User: A phenylalanine on a helix marks this site on a C-type lectin domain-containing protein from Gongylonema pulchrum. How does my 71-residue minibinder meet it?

Target: MDVRQGCRERNAIVAAPKDALQNAFIRKVYNSGVYGEEYRPYWIGVRKINGTWMIPVKDEPFGYTPVTFTNWGPSQPDGCCWNDVTCVVVNRRNYLGEWDDQGCNSYVGYAGAVCQKQPL

Starting binder: KKILKEMKVGNVKITVEDDDDPNYKEVHLLREDDGDEYIIPVPDDELDDYLKNLLKFLEEEAEEEEEEEEQ

Predicted starting complex, target first:
Amino acid sequence: MDVRQGCRERNAIVAAPKDALQNAFIRKVYNSGVYGEEYRPYWIGVRKINGTWMIPVKDEPFGYTPVTFTNWGPSQPDGCCWNDVTCVVVNRRNYLGEWDDQGCNSYVGYAGAVCQKQPL
Amino acid sequence: KKILKEMKVGNVKITVEDDDDPNYKEVHLLREDDGDEYIIPVPDDELDDYLKNLLKFLEEEAEEEEEEEEQ
């Protein structure tokens, strides 16, 4: 997904919510005004690593820890329907802020992302 | 990068900066209570509407947080 490189060029990573408040905040930041009330899909930084869904940690470069918060949509994650379904897109099937697992290199409309700065 | 605007709503500081792509601006949000910082590129011709809606959301969020603290 191109959004990781875009965030890296800004010295950031793709934003990943660690709780429901961050999940709602990231959603509103992404969908404010520019995209109207359409609630376009967007990528988040949660990744599946060695079979476990992981979230980046701020205190370690390139570090991940297992998620404690998820917002999977109905029947998700389902591992469908291509190889390497290890990324997460939000609002893929509706506008409710729900997560869907997705291939990291698959095409998802005009999906972008919010970036988040890591501490140096 | 040149900072074009600065504003603050509740505990969120917002800055607008130039993006490397001249068709976009970067909107930076810093949550001062925990230090989280977010960046989103916004098309230049949509920036004013984006900021209007973002500020409205942040004002509503700040009001909701005050109500929760009372409970």
């Amino acid at each position: 997904m191109d959004v990781r490189q875009g965030c890296r060029e800004r010295n950031a990573i793709v934003a990943a919510p660690k709780d429901a408040l961050q999940n709602a905040f990231i959603r509103k930041v992404y969908n404010s005004g520019v995209y109207g009330e359409e609630y376009r899909p967007y990528w988040i930084g949660v990744r599946k690593i060695n079979g476990t869904w992981m979230i980046p940690v701020k205190d370690e470069p390139f570090g991940y820890t297992p998620v404690t918060f998820t917002n999977w949509g109905p029947s998700q994650p389902d591992g469908c329907c291509w190889n390497d379904v290890t990324c997460v897109v939000v609002n893929r099937r509706n506008y409710l802020g729900e997560w869907d697992d997705q291939g990291c290199n698959s095409y998802v409309g005009y999906a972008g992302a919010v970036c988040q700065k890591q501490p140096l | 990068k040149k900072i074009l605007k600065e504003m603050k709503v509740g505990n969120v500081k917002i800055t607008v900066e130039d993006d490397d792509d001249p068709n976009y601006k970067e909107v930076h949000l810093l949550r001062e209570d925990d230090g989280d910082e977010y960046i989103i590129p916004v098309p230049d011709d949509e920036l004013d509407d984006y900021l209007k809606n973002l500020l409205k959301f942040l004002e509503e969020e700040a009001e909701e947080e005050e109500e929760e603290e009372e409970q």

Advisor: That residue is the target's Phe25, covered by binder Arg31, Tyr38, Phe57 and Leu58. The binder's fourth strand pairs with the backbone of target Cys115 and Lys117, while binder Asp19 and Glu26 form salt bridges with target Arg10. Every structure and change in binding here is predicted, not measured. Each round is compared with the incumbent, the best design so far, and only replacements that improve on it carry forward.

User: What about changing the binder's asparagine 11 to histidine and arginine 31 to lysine?

Advisor: The pair is predicted to be tolerated. Loop position 11 has no lasting target contact either way, and Lys31, long and positive like arginine, still rests against target Phe25.

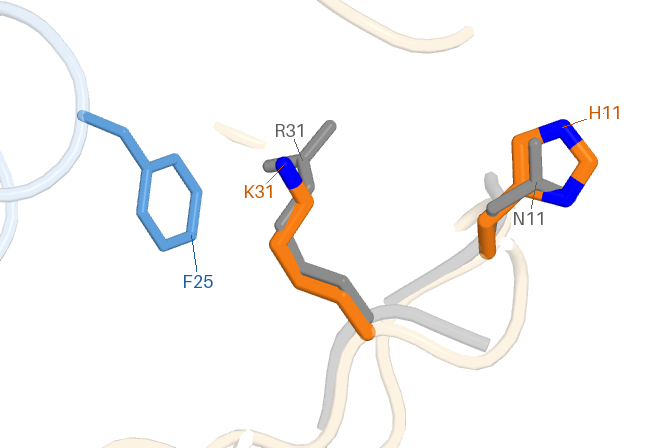
Arginine 31 to lysine and asparagine 11 to histidine, with old side chains gray, new ones orange and target Phe25 blue. Throughout, dashed lines are the polar contacts of just the one model drawn; the description keeps to bonds found in a majority of the models.

User: And tyrosine 50 to phenylalanine, on the helix?

Advisor: The modelled interaction hardly changes. Removing the hydroxyl removes a hydrogen bond to target Val29's backbone, but the ring lies against target Ser32 and Gly33, so that bond seems dispensable.

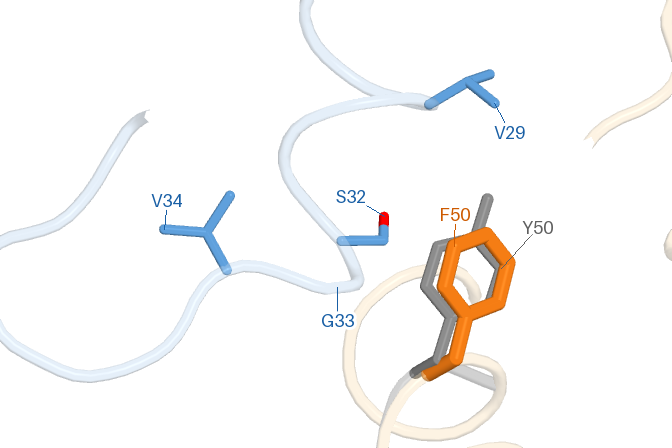
Tyrosine 50 to phenylalanine, with target Val29, Ser32 and Gly33.

User: Glutamate 26 to tryptophan, on the third strand?

Advisor: There is no clear predicted gain or loss. Packing replaces the salt bridge to target Arg10, and binder Glu17 forms a new bridge to it, perhaps compensating.

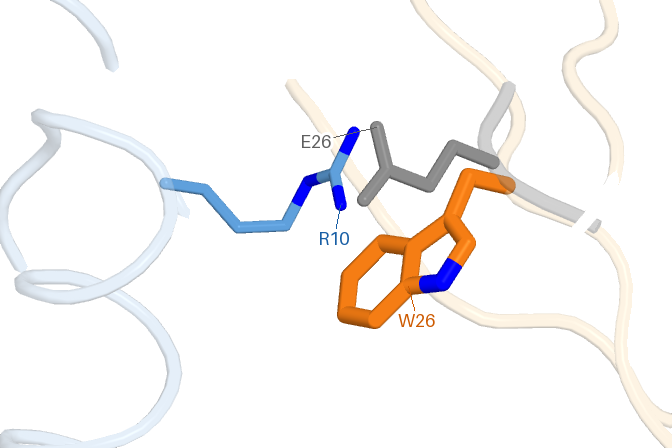
Glutamate 26 to tryptophan, with target Arg10.

User: Arginine 31 to tryptophan with tyrosine 38 to tryptophan?

Advisor: This is predicted to destabilize the complex greatly. Both rings still meet target Phe25, but position 38 trades target Ala15 for Val29, and binder Asp36 loses its hydrogen bond to target Gln22. Two bulky rings on neighbouring strands may crowd the site.

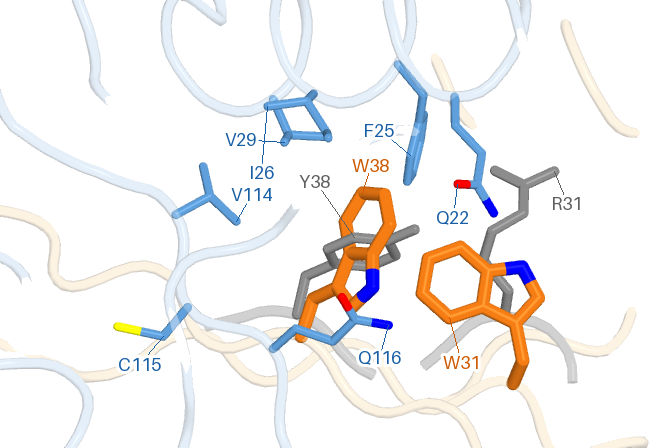
Tyrosine 38 to tryptophan and arginine 31 to tryptophan, with target Phe25, Ile26, Val29 and Val114.

User: Glutamate 37 to alanine and proline 43 to isoleucine, both on the fourth strand?

Advisor: They are predicted to be tolerated. Ala37 stops packing against target Lys117 but keeps the backbone hydrogen bond, which needs no long side chain. Position 43 makes no consistent contact before or after.

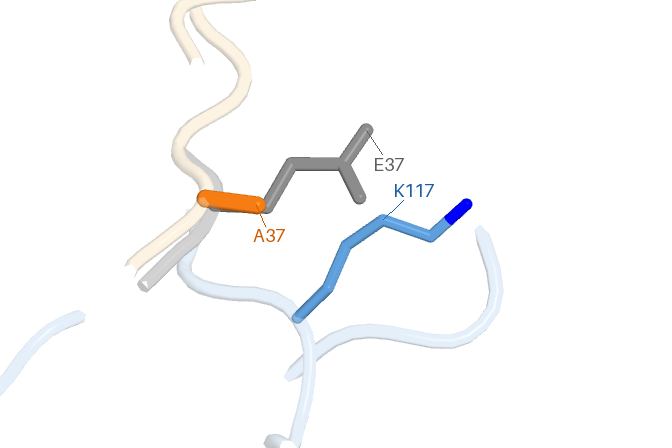
Glutamate 37 to alanine, with target Lys117.

User: Aspartate 36 to tyrosine and isoleucine 40 to tyrosine, on the same strand?

Advisor: The pair is predicted to stabilize the complex and enters the incumbent. Where Asp36 hydrogen-bonds only to target Gln22, Tyr36 spreads across target Lys18, Gln22, Gln116, Gln118 and Pro119. Tyr40 keeps target Val29 and Tyr30 and adds Ala113 and Val114. Broader coverage plausibly helps, though neither ring can take sole credit.

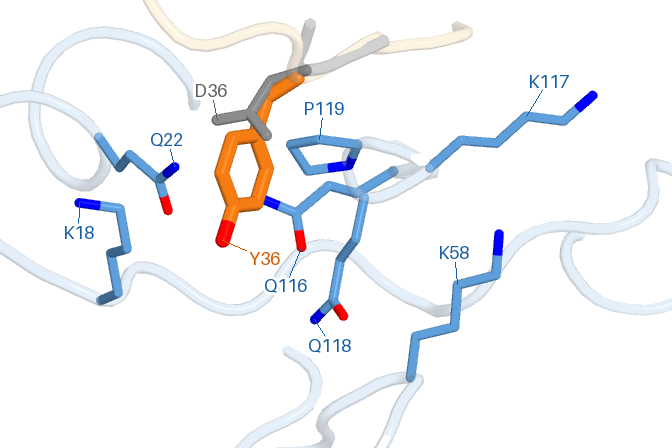
Aspartate 36 to tyrosine, with target Lys18, Gln22, Gln116, Gln118 and Pro119.

User: What follows from tyrosine 36 to glutamate and tyrosine 40 to tryptophan?

Advisor: The modelled interaction gets weaker. Glu36 gives up the ring's packing for salt bridges to target Lys18 and Lys58 and a hydrogen bond to Gln116. Trp40 leaves target Val29 and Ala113 and reaches Gly33. The new charge pairs apparently cannot offset what the two replacements cost.

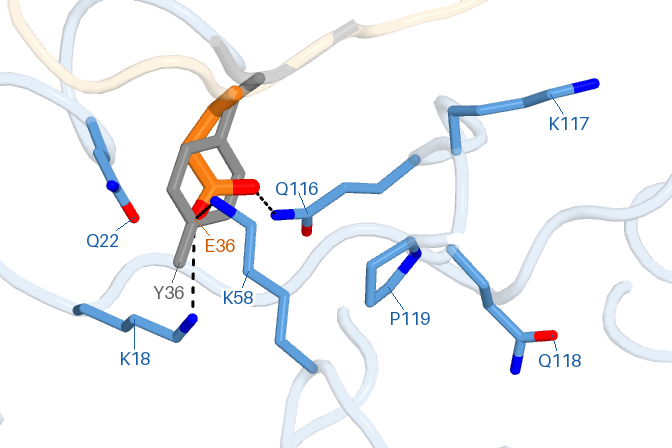
Tyrosine 36 to glutamate, with target Lys18, Lys58 and Gln116.

User: Isoleucine 39 to threonine, plus phenylalanine 57 to tyrosine and glutamate 61 to lysine on the helix?

Advisor: Predicted binding stays about level. Thr39 loses packing against target Arg10 and Lys117 but retains the backbone bond to Cys115. Tyr57 keeps target Lys28 while leaving Phe25, and position 61 loses its faint touch on that ring.

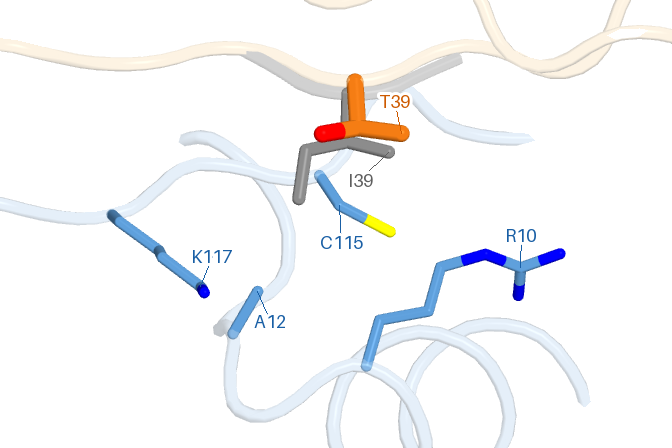
Isoleucine 39 to threonine, with target Arg10, Cys115 and Lys117.

User: Proline 41 to valine, on the fourth strand?

Advisor: It is predicted to be neutral. Valine leans on target Arg10 as proline does, and binder Tyr40 slips off target Ala113 and Val114 without evident cost.

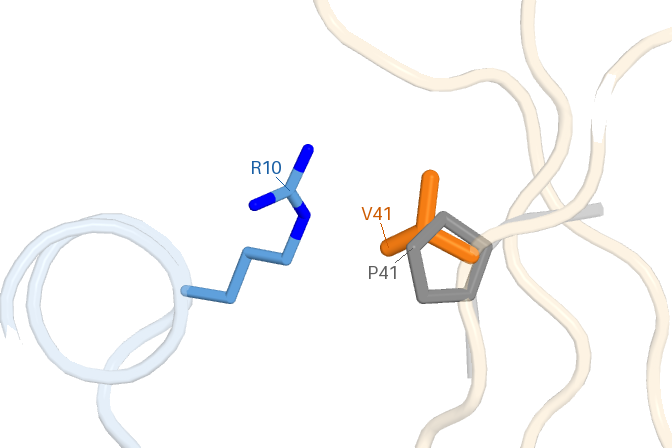
Proline 41 to valine, with target Arg10.

User: Isoleucine 39 to tyrosine with proline 41 to aspartate?

Advisor: The modelled interaction is about as strong as before. Tyr39 keeps isoleucine's contacts and adds packing against target Cys115, while Asp41 swaps packing for a salt bridge with target Arg10. Extra contacts need not bring a predicted gain.

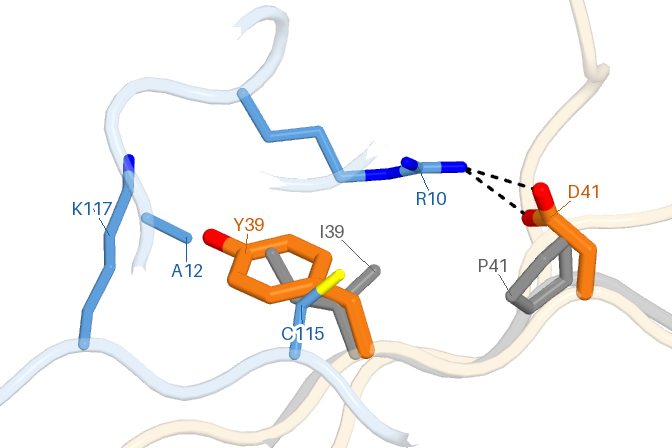
Isoleucine 39 to tyrosine and proline 41 to aspartate, with target Arg10, Cys115 and Lys117.

User: How does glutamate 61 to tryptophan fare?

Advisor: It is predicted to be advantageous and joins the incumbent. Glutamate only grazes target Phe25, whereas tryptophan lies against both Ala24 and Phe25. This round isolates the replacement, and the likely reason is that a broad ring covers this nonpolar helix surface better than a carboxylate can.

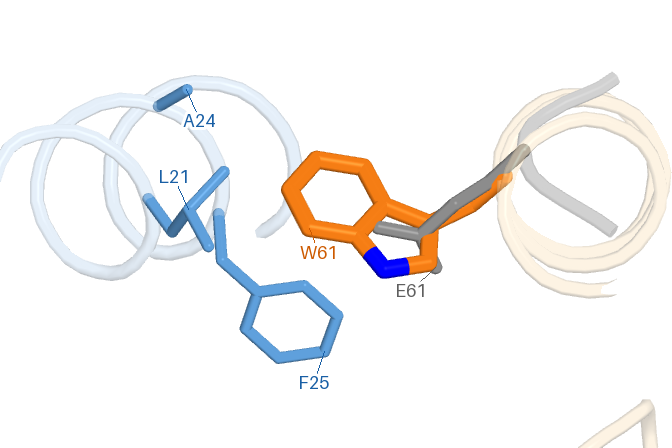
Glutamate 61 to tryptophan, with target Leu21, Ala24 and Phe25.

User: Tyrosine 36 to aspartate, glutamate 37 to glutamine and tyrosine 40 to isoleucine?

Advisor: The result is a large predicted loss. Asp36 replaces broad packing with a salt bridge to target Lys58. Ile40 touches target Val29 and Tyr30 but loses Ala113, Val114 and a hydrogen bond that the incumbent makes to target Arg40. Gln37 preserves the contacts with target Lys117, so the missing tyrosines are the likelier cause.

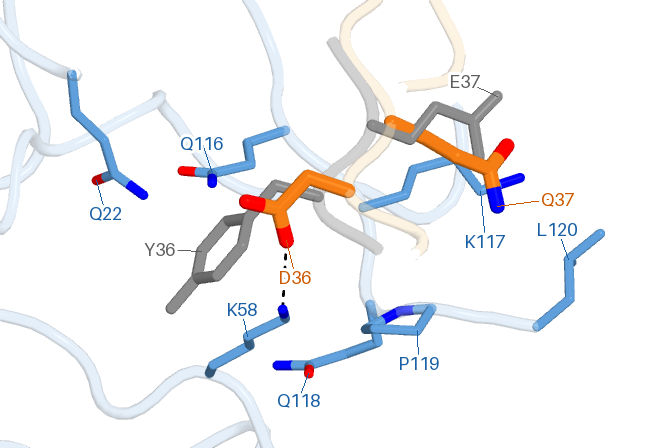
Tyrosine 36 to aspartate and glutamate 37 to glutamine, with target Gln22, Lys58 and Lys117.

User: Arginine 31 to alanine, tyrosine 38 to arginine and proline 41 to aspartate?

Advisor: Together they are predicted to be severely damaging. The binder cannot be placed reliably, so its new contacts are unknown. Alanine may fall short of target Phe25, and arginine would bring charge to where Tyr38 meets target Phe25, Ile26 and Val114. Asp41, tolerated earlier beside target Arg10, is less suspect.

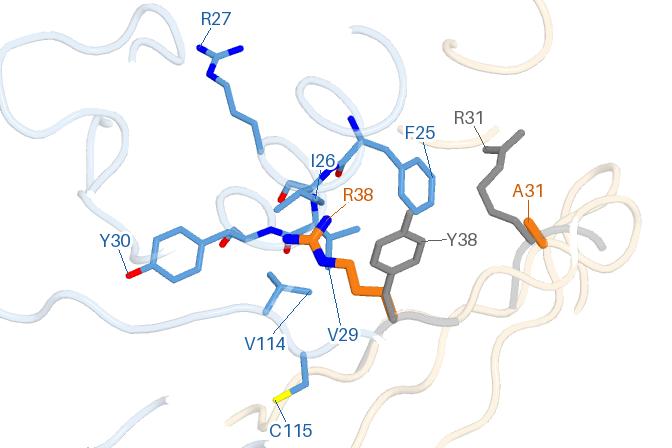
Tyrosine 38 to arginine and arginine 31 to alanine, overlaid on the incumbent's pose, with target Phe25, Ile26 and Val114.

User: Arginine 31 to proline with tyrosine 40 to isoleucine?

Advisor: This round is predicted to destabilize the complex. Pro31 still touches target Phe25, but proline lacks a backbone NH and may disturb the strand. Of tyrosine's partners, Ile40 retains only target Tyr30. Either replacement could be responsible.

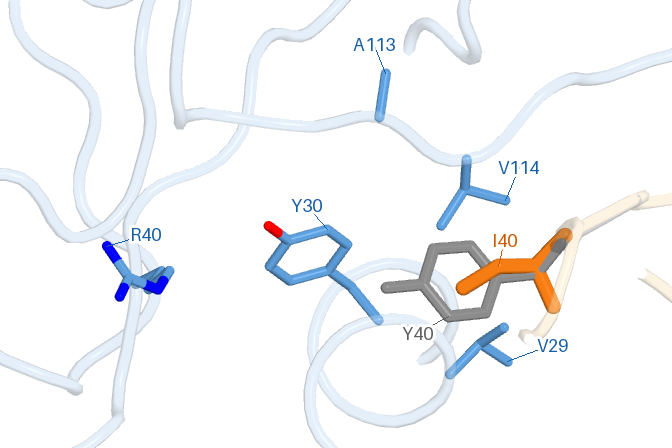
Tyrosine 40 to isoleucine, with target Tyr30, Arg40, Ala113 and Val114.

User: Valine 12 to glutamine, on the second strand?

Advisor: The modelled interaction weakens. Both side chains reach target Phe25, but a polar amide probably suits that ring less well. Binder Leu29 also parts from target Val29, and binder Trp61 from target Ala24.

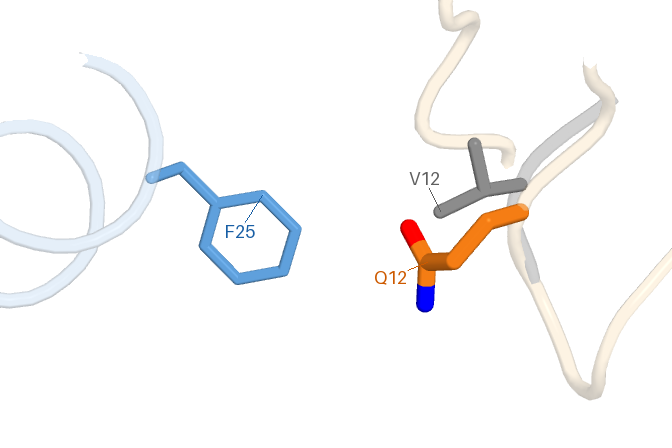
Valine 12 to glutamine, with target Phe25.

User: Isoleucine 39 to tryptophan and phenylalanine 57 to isoleucine?

Advisor: That combination is predicted to be damaging. Trp39 keeps its backbone bond and adds target Arg10, while Ile57 holds target Lys28 but loses Phe25. The tolerated Tyr57 loses that contact too, so it does not explain the result by itself.

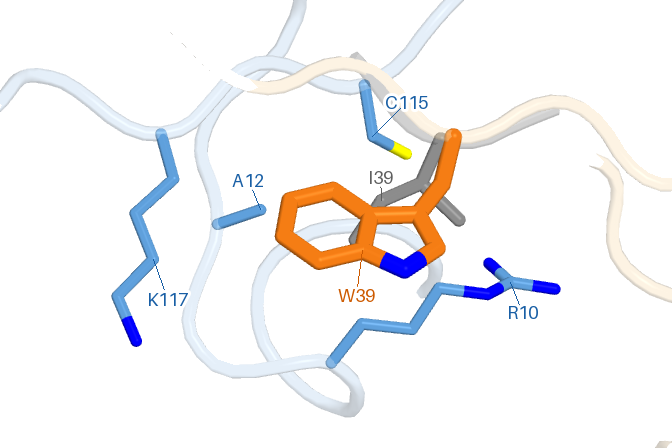
Isoleucine 39 to tryptophan, with target Arg10, Cys115 and Lys117.

User: Lysine 1 to glycine, glutamate 6 to isoleucine and proline 41 to valine?

Advisor: The modelled interaction gets stronger, and all three pass into the incumbent. The contacts do not show why. Neither the terminal position 1 nor position 6 on the first strand engages the target steadily, and Val41, again taking proline's place against target Arg10, is neutral alone in its earlier round.

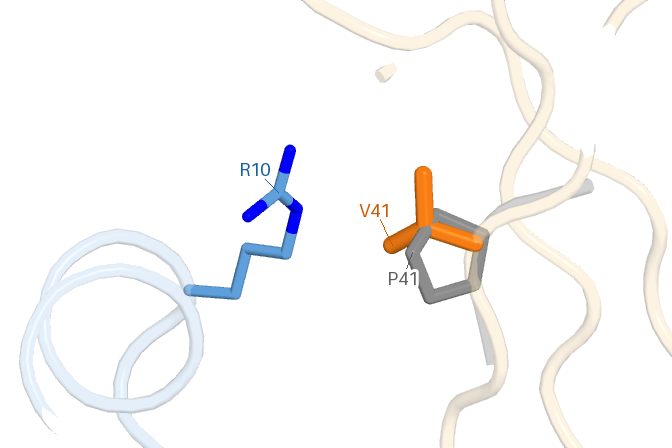
Proline 41 to valine, with target Arg10.

User: Glutamate 32 to leucine, in a loop?

Advisor: It is predicted to be tolerated, without benefit. Neither side chain settles against the target.

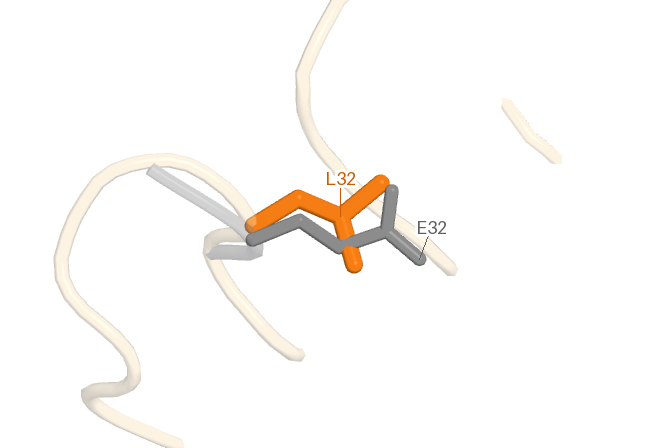
Glutamate 32 to leucine, with no target residue near enough to draw.

User: Tyrosine 36 to aspartate and tryptophan 61 to leucine?

Advisor: They bring a predicted loss. Asp36 offers just a hydrogen bond to target Gln22 in place of the ring's packing. Trp61 spans target Leu21, Ala24 and Phe25, whereas leucine reaches only Phe25. Reduced coverage at either position could account for it.

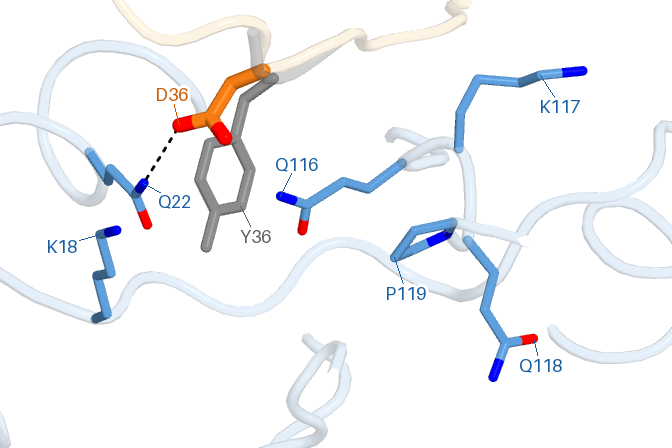
Tyrosine 36 to aspartate, with target Lys18, Gln22, Gln116 and Pro119.

User: Which design is best overall?

Advisor: The incumbent, carrying Gly1, Ile6, Tyr36, Tyr40, Val41 and Trp61, shows a large predicted gain over the start and has a confidently modelled interface.

Final binder: GKILKIMKVGNVKITVEDDDDPNYKEVHLLREDDGYEYIYVVPDDELDDYLKNLLKFLEEWAEEEEEEEEQ

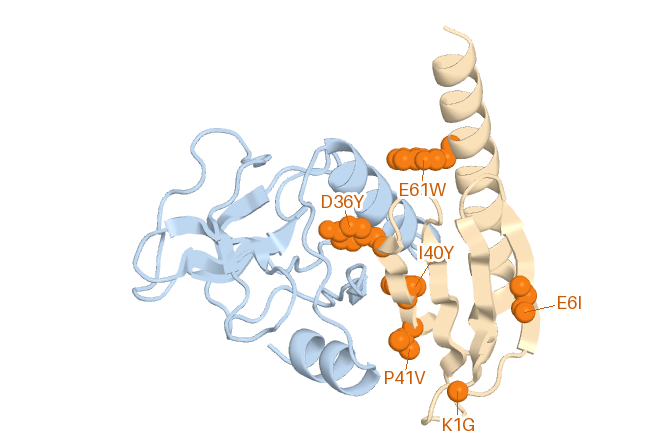
The final complex, with the target pale blue, the binder pale orange and side chains that differ from the start as orange spheres.

User: What does this target want from a binder?

Advisor: The predictions favor a paired strand with broad aromatic packing around it. Binder positions 37 and 39 bond to target Lys117 and Cys115 through the backbone and accept smaller side chains. Tyrosines at binder positions 36 and 40 are favored as a pair, the first across the patch around target Gln22 and Pro119, the second against target Tyr30. Around target Phe25, the preferred binder residues are tryptophan at 61 and nonpolar valine at 12, probably supported by Tyr38, an aromatic ring at 57 and arginine or lysine at 31. Binder positions 26 and 41, facing target Arg10, accept either packing or a salt bridge.

The predictions argue against glutamine at binder position 12. With less certainty, because these come in combinations, they also disfavor an acid at 36 even when it forms salt bridges, arginine or tryptophan at 38, alanine, proline or tryptophan at 31, and smaller aliphatic side chains in place of the rings at 40, 57 and 61.